Substitutions in a nanobody designed against a Flavobacteriia HMA domain

The starting design was a 112-residue nanobody, modelled against the helices, strands and loops on one face of an HMA domain-containing protein from Flavobacteriia.

Target sequence: MNKIILTLGIILIGFTAQSQEIKKNKNAKEVIKVDGVCGMCKKRIESAALKTKGVKFAIWSPETHQLNVILDERKTEVATIQQNILNVGHDILLDDNKKLIAKEEAYNSVHPCCKYRSDEIVKDHKGELKKQKKNNK

Starting nanobody: EVQLVESGGGLVQAGGSLRLSCVASGIGASLDYMAWYRQPPGNERDWVATIQYDLTKYADSVKGRFTVSRDNAKNTLYLQMNSLEPEDTATYYCWDALQNIWGQGTLVTVSS

Predicted starting complex, target first:
Amino acid sequence: MNKIILTLGIILIGFTAQSQEIKKNKNAKEVIKVDGVCGMCKKRIESAALKTKGVKFAIWSPETHQLNVILDERKTEVATIQQNILNVGHDILLDDNKKLIAKEEAYNSVHPCCKYRSDEIVKDHKGELKKQKKNNK
Amino acid sequence: EVQLVESGGGLVQAGGSLRLSCVASGIGASLDYMAWYRQPPGNERDWVATIQYDLTKYADSVKGRFTVSRDNAKNTLYLQMNSLEPEDTATYYCWDALQNIWGQGTLVTVSS
């Protein structure tokens, strides 16, 4: 009388295809750095961003060059917002001193006092930035 | 600190109208960057309308029925709600986007 030792090797082939579902946030918070110097730039930048489908808020700081947006990722993305800002003549500031450059005719439509590519215009507005910071406090 | 107080909510029949108010008070209060949000029962807070200076924007579900406005002399933000539907039932909040401050909310109930 011999006991048979059965070794059962079951190879389970698991088809666990975990598709990573990217959930779109209807209230995504993003920061876009936008070049500009003044209150007219502020209104111009914010209007271009806010008119983009799916953008709920757009607040730009001349001091930091930061445009804070709330967007619906189901309807838009940062690249679309950036393009609409470029179309109104404002450069996008990227990491490592890189830029997205607004076309010359769009930049030329920026008010002469707000020519943010001019070092002299930027220098003249430094007092204006200090005033705007005080008013926001 | 800035404080926001909503009012004007209540029970209204479908097709009716309500006007909500949001009074901003405190040192540094302004209405330059304001929004209305709503939270339906058991749901997340949803964006309704934005007003930034002279620019207004609306959620698709309320466009043409709701109007946001303000009176800077009274530090008051308004939401005029017309042609109300049962789906508009929610607690409505005003939000100061610059200071990230919410009001306590006002309840709107739209009965069919």
């Amino acid at each position: 009388m011999n006991k048979i030792i059965l070794t059962l090797g079951i190879i389970l082939i698991g088809f666990t295809a975990q598709s990573q579902e990217i959930k779109k946030n209807k209230n995504a918070k993003e920061v876009i750095k936008v070049d500009g110097v003044c209150g007219m730039c502020k209104k111009r930048i914010e209007s271009a961003a806010l008119k983009t489908k799916g953008v709920k808020f757009a607040i730009w700081s001349p001091e930091t060059h930061q445009l804070n947006v709330i967007l619906d990722e189901r309807k838009t993305e940062v690249a679309t917002i950036q393009q609409n800002i470029l179309n109104v003549g404002h450069d996008i500031l990227l990491d490592d001193n890189k830029k997205l450059i607004a076309k010359e005719e769009a930049y030329n439509s920026v008010h002469p006092c707000c020519k943010y590519r001019s070092d002299e215009i930027v220098k003249d507005h430094k007092g204006e930035l200090k005033k705007q910071k005080k008013n926001n406090k | 600190e800035v404080q926001l107080v909503e009012s004007g909510g209540g029970l209204v029949q479908a097709g009716g109208s309500l006007r909500l108010s949001c009074v901003a008070s405190g040192i540094g209060a302004s209405l330059d960057y304001m929004a209305w949000y709503r939270q339906p029962p058991g749901n997340e807070r949803d964006w309704v309308a934005t007003i930034q200076y002279d620019l207004t924007k609306y959620a698709d579900s309320v466009k043409g029925r709701f109007t946001v406005s303000r009176d800077n002399a009274k530090n008051t933000l308004y939401l005029q709600m017309n042609s109300l539907e049962p789906e508009d039932t929610a607690t409505y909040y005003c939000w100061d986007a610059l200071q990230n401050i919410w009001g306590q909310g006002t309840l709107v109930t739209v009965s069919s």

Numbering runs sequentially along each chain, without an antibody numbering scheme. All structures were predicted, and each outcome came from comparing the scores of modelled interfaces rather than from measurement.

The nanobody's A35, T50, Q52, W95 and A97 gathered around target F57, on a strand, while its Y33 and L98 touched target I59. Its CDR2 also reached the helix bearing target L50, and its framework D46 and D60 formed salt bridges with target K26 and K75. Each candidate carried substitutions chosen by a script and was compared with the best so far, called the working design.

The first candidate, Y33F with K57R, was a poorer predicted binder. In CDR1, Y33 had hydrogen-bonded to target K42 and E46, which phenylalanine cannot do without a hydroxyl. In CDR2, K57 had bonded to the backbone of target L50, T52 and V55, an arrangement that arginine's broader tip may fit less well. No reliable pose emerged to test either idea.

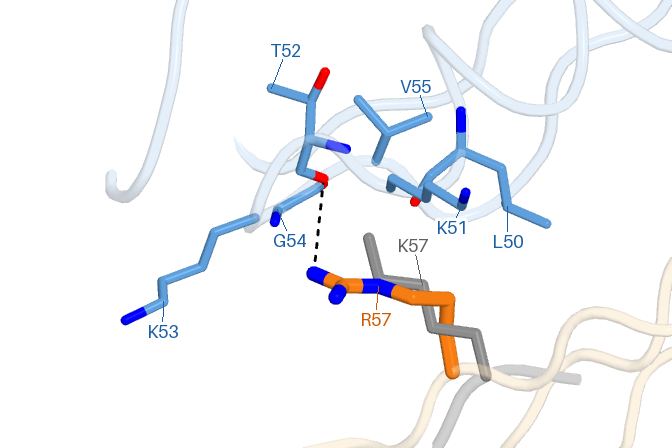
K57R beside target L50 through V55, with the old side chain gray, the new one orange and target residues blue. Here and below, any dashes link polar atoms that lie close in one sampled model; a bond that most other predictions lack is treated as absent in the text.

T50V with Q52R, both in CDR2, underperformed badly in silico. T50 had hydrogen-bonded to the backbone of target K56, and Q52 to that of target A58. Valine keeps threonine's shape without its hydroxyl, while arginine brings length and positive charge to a lysine-rich face. Either could have mattered, but the model could not place this candidate with confidence.

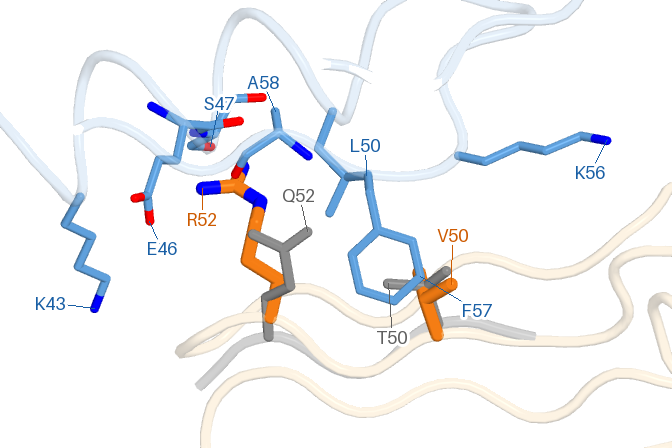
Q52R and T50V laid onto the earlier design's pose, near target L50, K56, F57 and A58.

G28N, Q52V and A97P together were predicted to boost binding, and this became the working design. Valine gave up the bond to target A58 but stayed against target L50, a suitably nonpolar partner. Proline kept the contact with target F57 and may have stiffened CDR3. Position 28 had no lasting contact before or after, and binder A35 and W95 lost their packing on F57, so the contacts alone did not explain the gain.

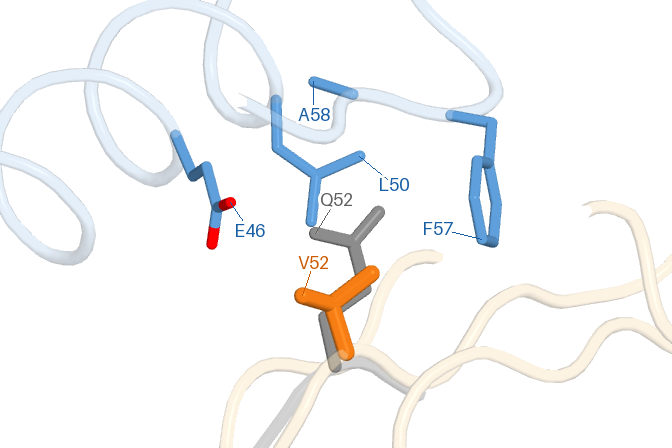
Q52V with target E46, L50, F57 and A58.

Adding M34G and L98I gave a candidate superior by the score, and both were carried forward. Position 34 in CDR1 only grazed target F57 either way, and position 98 in CDR3 stayed against target I59. A subtle change in fit or loop flexibility was possible, but no new contact accounted for the result.

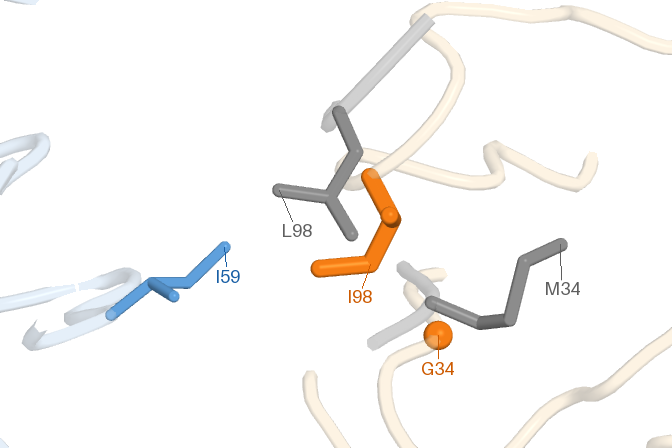
L98I and M34G with target I59.

T50S with P97L was a much poorer predicted binder. Serine kept the bond to the target K56 backbone and the contact with F57, and leucine touched target F57 and I59 as proline had. Elsewhere, binder D46 lost its salt bridge to target K26. Threonine's methyl or proline's rigidity may have helped position the nanobody, although the local contacts showed no difference.

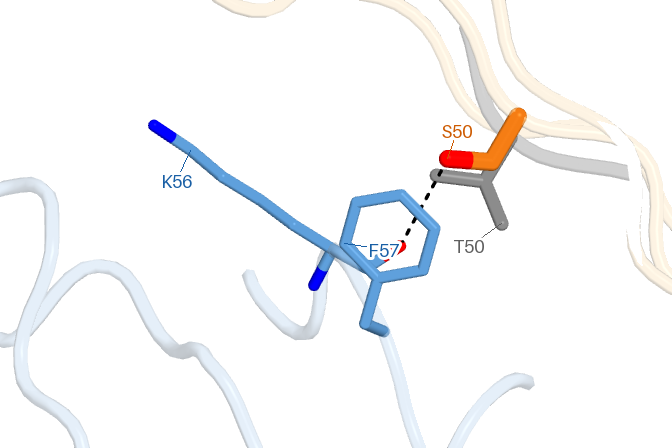
T50S beside target K56 and F57.

T50I with Y53L was predicted to diminish binding sharply. Isoleucine could not supply the hydrogen bond to the target K56 backbone, and leucine replaced a CDR2 ring that had rested on target K43. With no dependable pose, the lost hydroxyl at position 50 remained only a plausible cause.

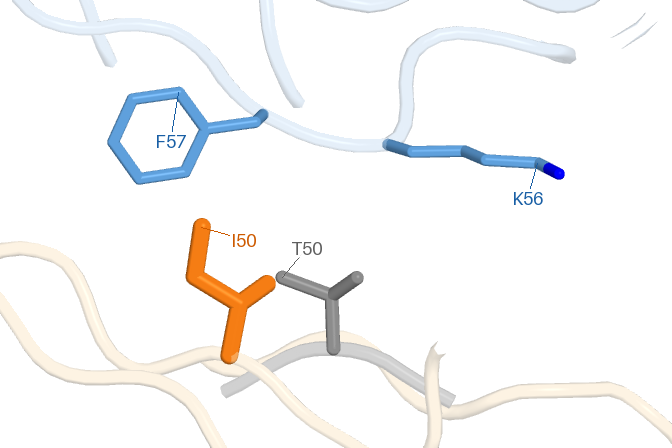
T50I beside target K56 and F57.

The pair Y33F and T50D was far inferior by the score. It removed the hydroxyl that reached target K42 and E46, and put a carboxylate where threonine had met target F57 and the K56 backbone. Burying a charge there would probably be costly, though the binding arrangement was too uncertain to tell.

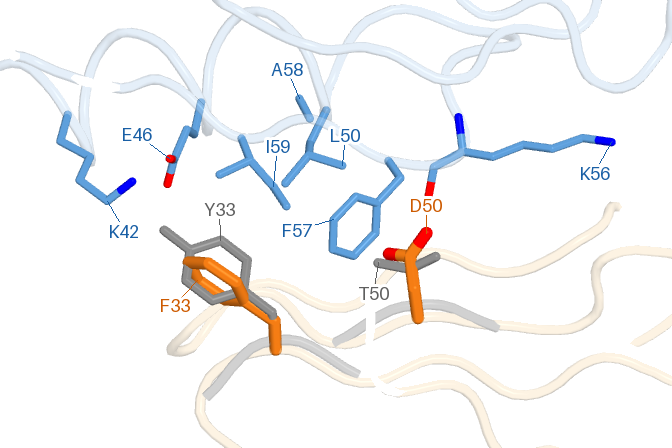
Y33F and T50D laid onto the earlier design's pose, near target K42, E46, K56 and F57.

Y33I with G34F underperformed by a wide margin in silico. Isoleucine preserved packing on target F57 and I59 but lost tyrosine's contacts with K42 and E46 on the target helix. The new phenylalanine found no consistent partner on the target, so it added bulk without evident return.

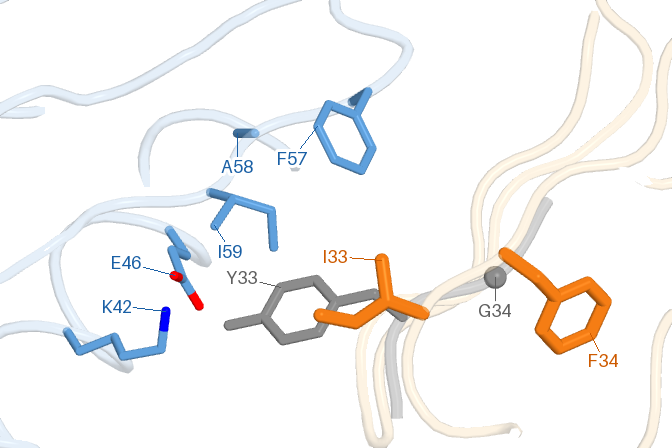
Y33I and G34F with target K42, E46, F57 and I59.

Y33R with I98V made a poorer predicted binder. Arginine formed a salt bridge with target E46 and still lay against F57 and I59, but it also came near the positive target K42, which may have offset the attraction. The smaller valine still touched I59, while binder D46 lost its bridge to target K26.

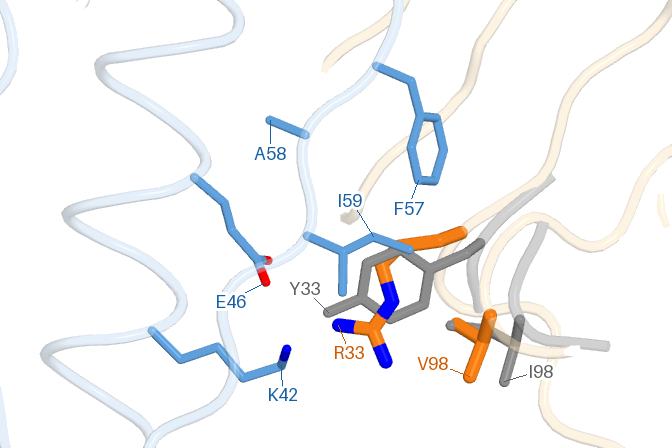
Y33R and I98V with target K42, E46, F57 and I59.

V52I with L55F, both in CDR2, was inferior by the score. In the working design V52 touched target L50 and F57, whereas isoleucine touched only L50. Phenylalanine kept leucine's contact with L50 and added target K51. The larger side chains may have traded a better fit on the strand for contact with the helix.

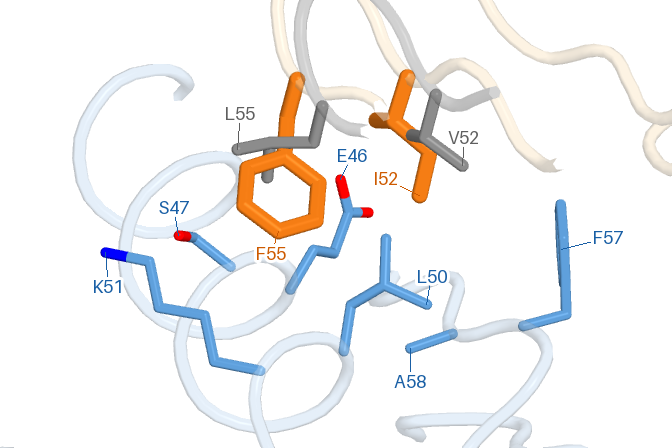
V52I and L55F with target L50, K51 and F57.

L55D with P97D was predicted to diminish binding greatly. L55 had lain against target L50, and P97 against target F57 and I59. Such nonpolar surfaces offer a carboxylate nothing in exchange for the water it sheds, a likely reason why no convincing pose was found.

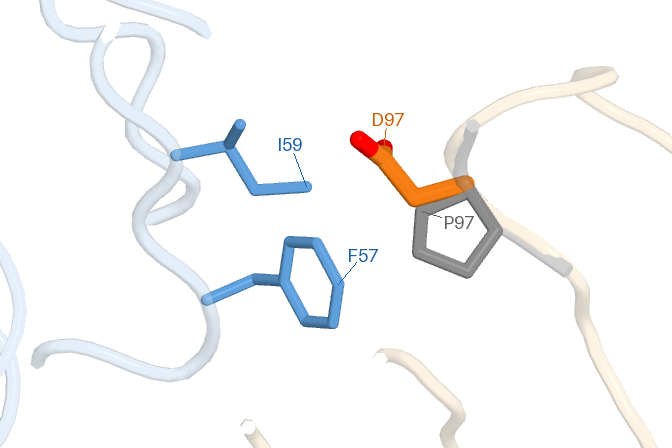
P97D beside target F57 and I59.

The combination of Y33R, G34D and K57L underperformed severely in silico. Arginine again paired with target E46 while crowding the like charge of K42, and this time it missed F57. Aspartate, like glycine, scarcely reached target F57. Leucine at 57 packed against target L50 but could not replace lysine's hydrogen bonds to the target backbone, which may have been an important anchor.

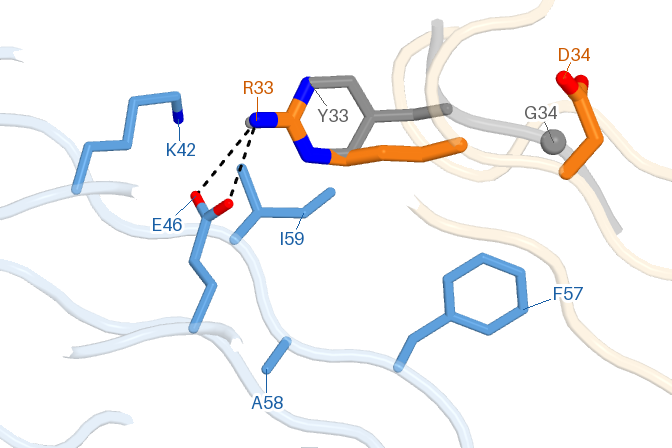
Y33R and G34D with target K42, E46, F57 and I59.

Y33V with Y53K was a poorer predicted binder. Valine retained target F57 and I59 but lost K42 and E46. Lysine gave up tyrosine's contact with target K43, perhaps repelled by its charge. Binder D54 gained a salt bridge to K43 and binder L55 reached E46, while binder D60 lost its bridge to target K75.

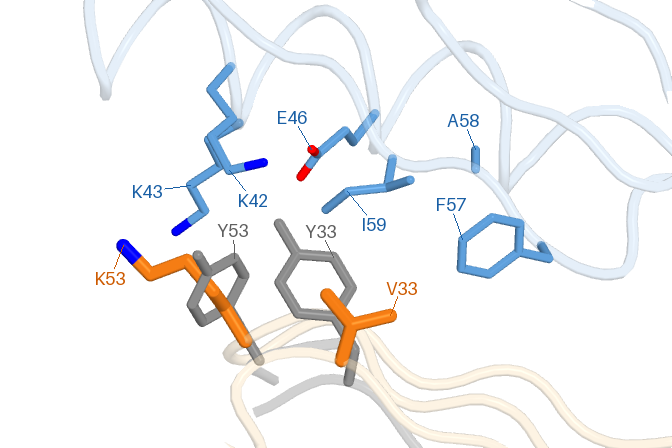
Y33V and Y53K with target K42, K43, E46, F57 and I59.

L55R, K57R and P97L together were far inferior by the score. They put a charge where leucine had met target L50, reshaped the group bonded to the target backbone, and removed the proline beside target F57 and I59. The pose was unresolved, so the individual effects could not be separated.

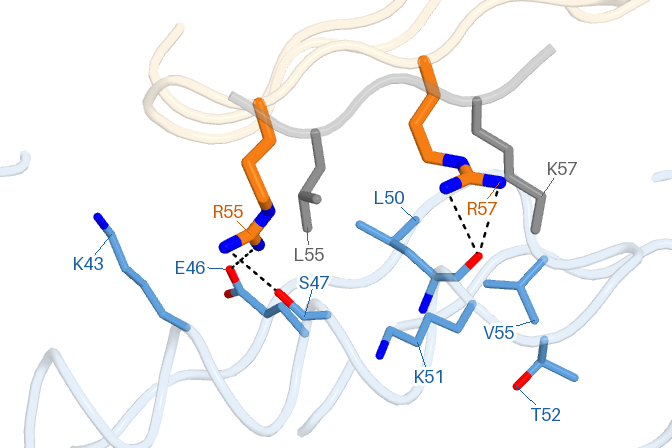
K57R and L55R near target L50, K51, T52 and V55.

T50L with V52A was predicted to diminish binding. Leucine left the target K56 backbone and F57 for L50, and alanine was apparently too short to do more than brush L50. Binder Y53 gained a hydrogen bond and packing with target E46 as binder Y33 lost its bond to K42. The drop was smaller than in other candidates altering T50, perhaps because these new contacts partly compensated.

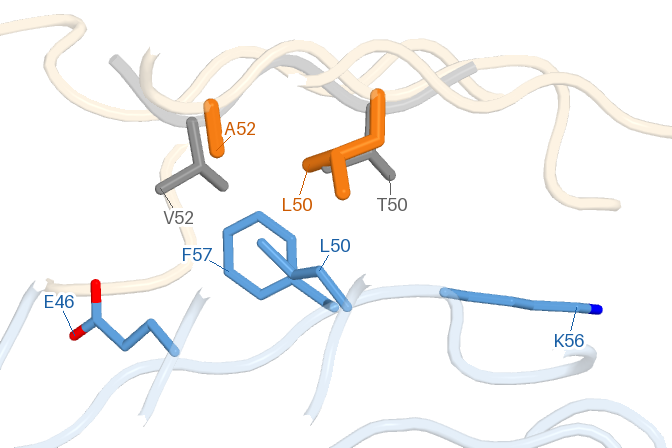
T50L and V52A with target E46, L50, K56 and F57.

Y33K with G34L underperformed in silico. Lysine kept only the packing on target I59 and sat near the like charge of K42, without the salt bridge to E46 that arginine had made. Leucine hardly touched target F57, and binder Y53 lost contact with target K43.

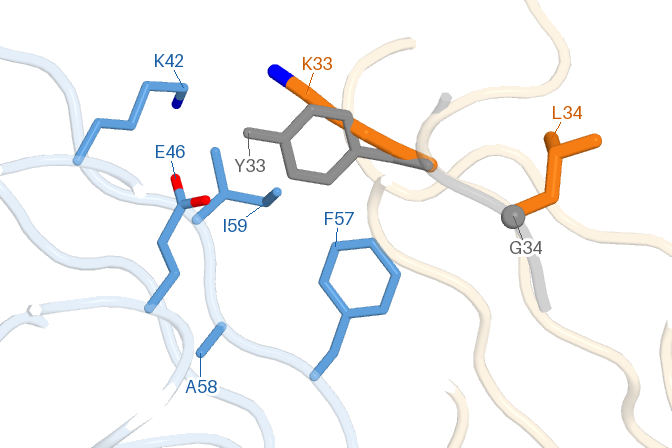
Y33K and G34L with target K42, E46, F57 and I59.

Y53E with I98M outperformed the working design by a wide margin in silico and replaced it. Isoleucine had touched only target I59, whereas the longer, flexible methionine spanned F57, I59 and N68. Glutamate gave up the packing on target K43 and only skimmed K42, though its charge may have suited those lysines. Neither substitution was tried alone.

The surrounding interface shifted too. Binder Y37 gained a hydrogen bond to target N27, binder T50 packed against target K56, and binder D54 bridged to target K43. Y33 lost its contacts with target K42 and E46, so its hydrogen bonds were evidently dispensable in this pose.

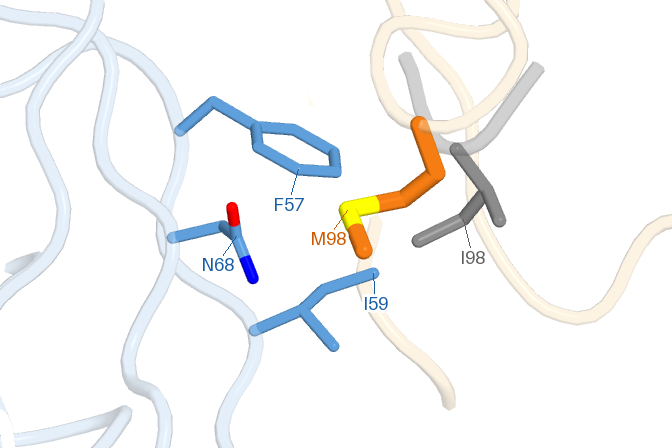
I98M with target F57, I59 and N68, the old binder laid onto the new pose.

Y33I with V52L was a much poorer predicted binder. By then, both Y33 and V52 rested on target F57 and I59. Exchanging a flat ring for a branched chain and lengthening its neighbour could have spoiled that shared fit, but no trustworthy pose was available to show it.

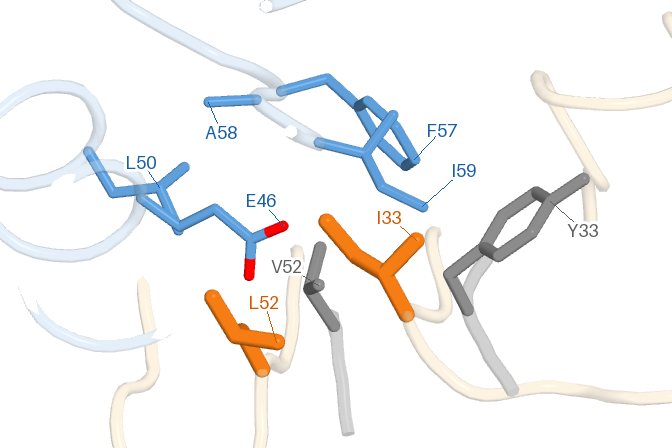
V52L and Y33I with target E46, L50, F57 and I59.

The best design overall was therefore the one that gained Y53E and I98M, with a confidently modelled interface and a large predicted improvement over the start. Relative to the starting sequence, it carried G28N, M34G, Q52V, Y53E, A97P and L98M.

Final nanobody: EVQLVESGGGLVQAGGSLRLSCVASGINASLDYGAWYRQPPGNERDWVATIVEDLTKYADSVKGRFTVSRDNAKNTLYLQMNSLEPEDTATYYCWDPMQNIWGQGTLVTVSS

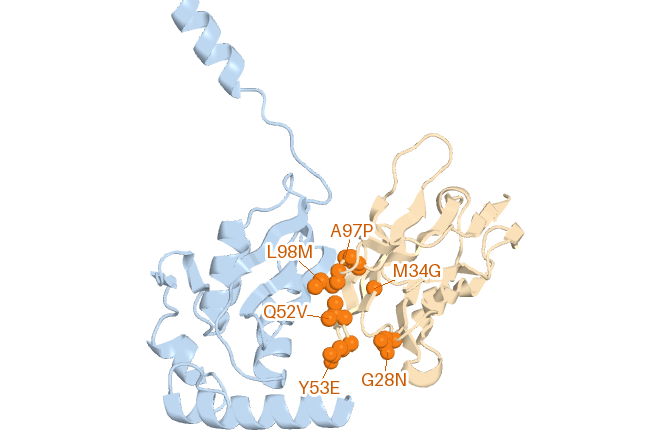
The whole final complex, with the target pale blue, the binder pale orange and side chains that differ from the start as orange spheres.

On this target, the predictions favored close, largely nonpolar packing over the strand residues F57 and I59. The binder supplied it with tyrosine at 33, a compact valine at 52, proline at 97 and methionine at 98, while its W95 covered target K29 and I70 and its L55 lay on the helix at target L50. They also favored keeping threonine at 50 and lysine at 57, both hydrogen-bonded to the target backbone. Around the edge, acidic residues suited the target's lysines, with binder D54 meeting K43 and framework E44 meeting K26.

The predictions argued against replacing Y33, T50 or K57, enlarging V52, placing charges on the nonpolar patches, or bringing positive side chains near target K42 and K43. Because substitutions always came in groups, these preferences were inferences about each position, and whether any of the designs really binds remained unknown.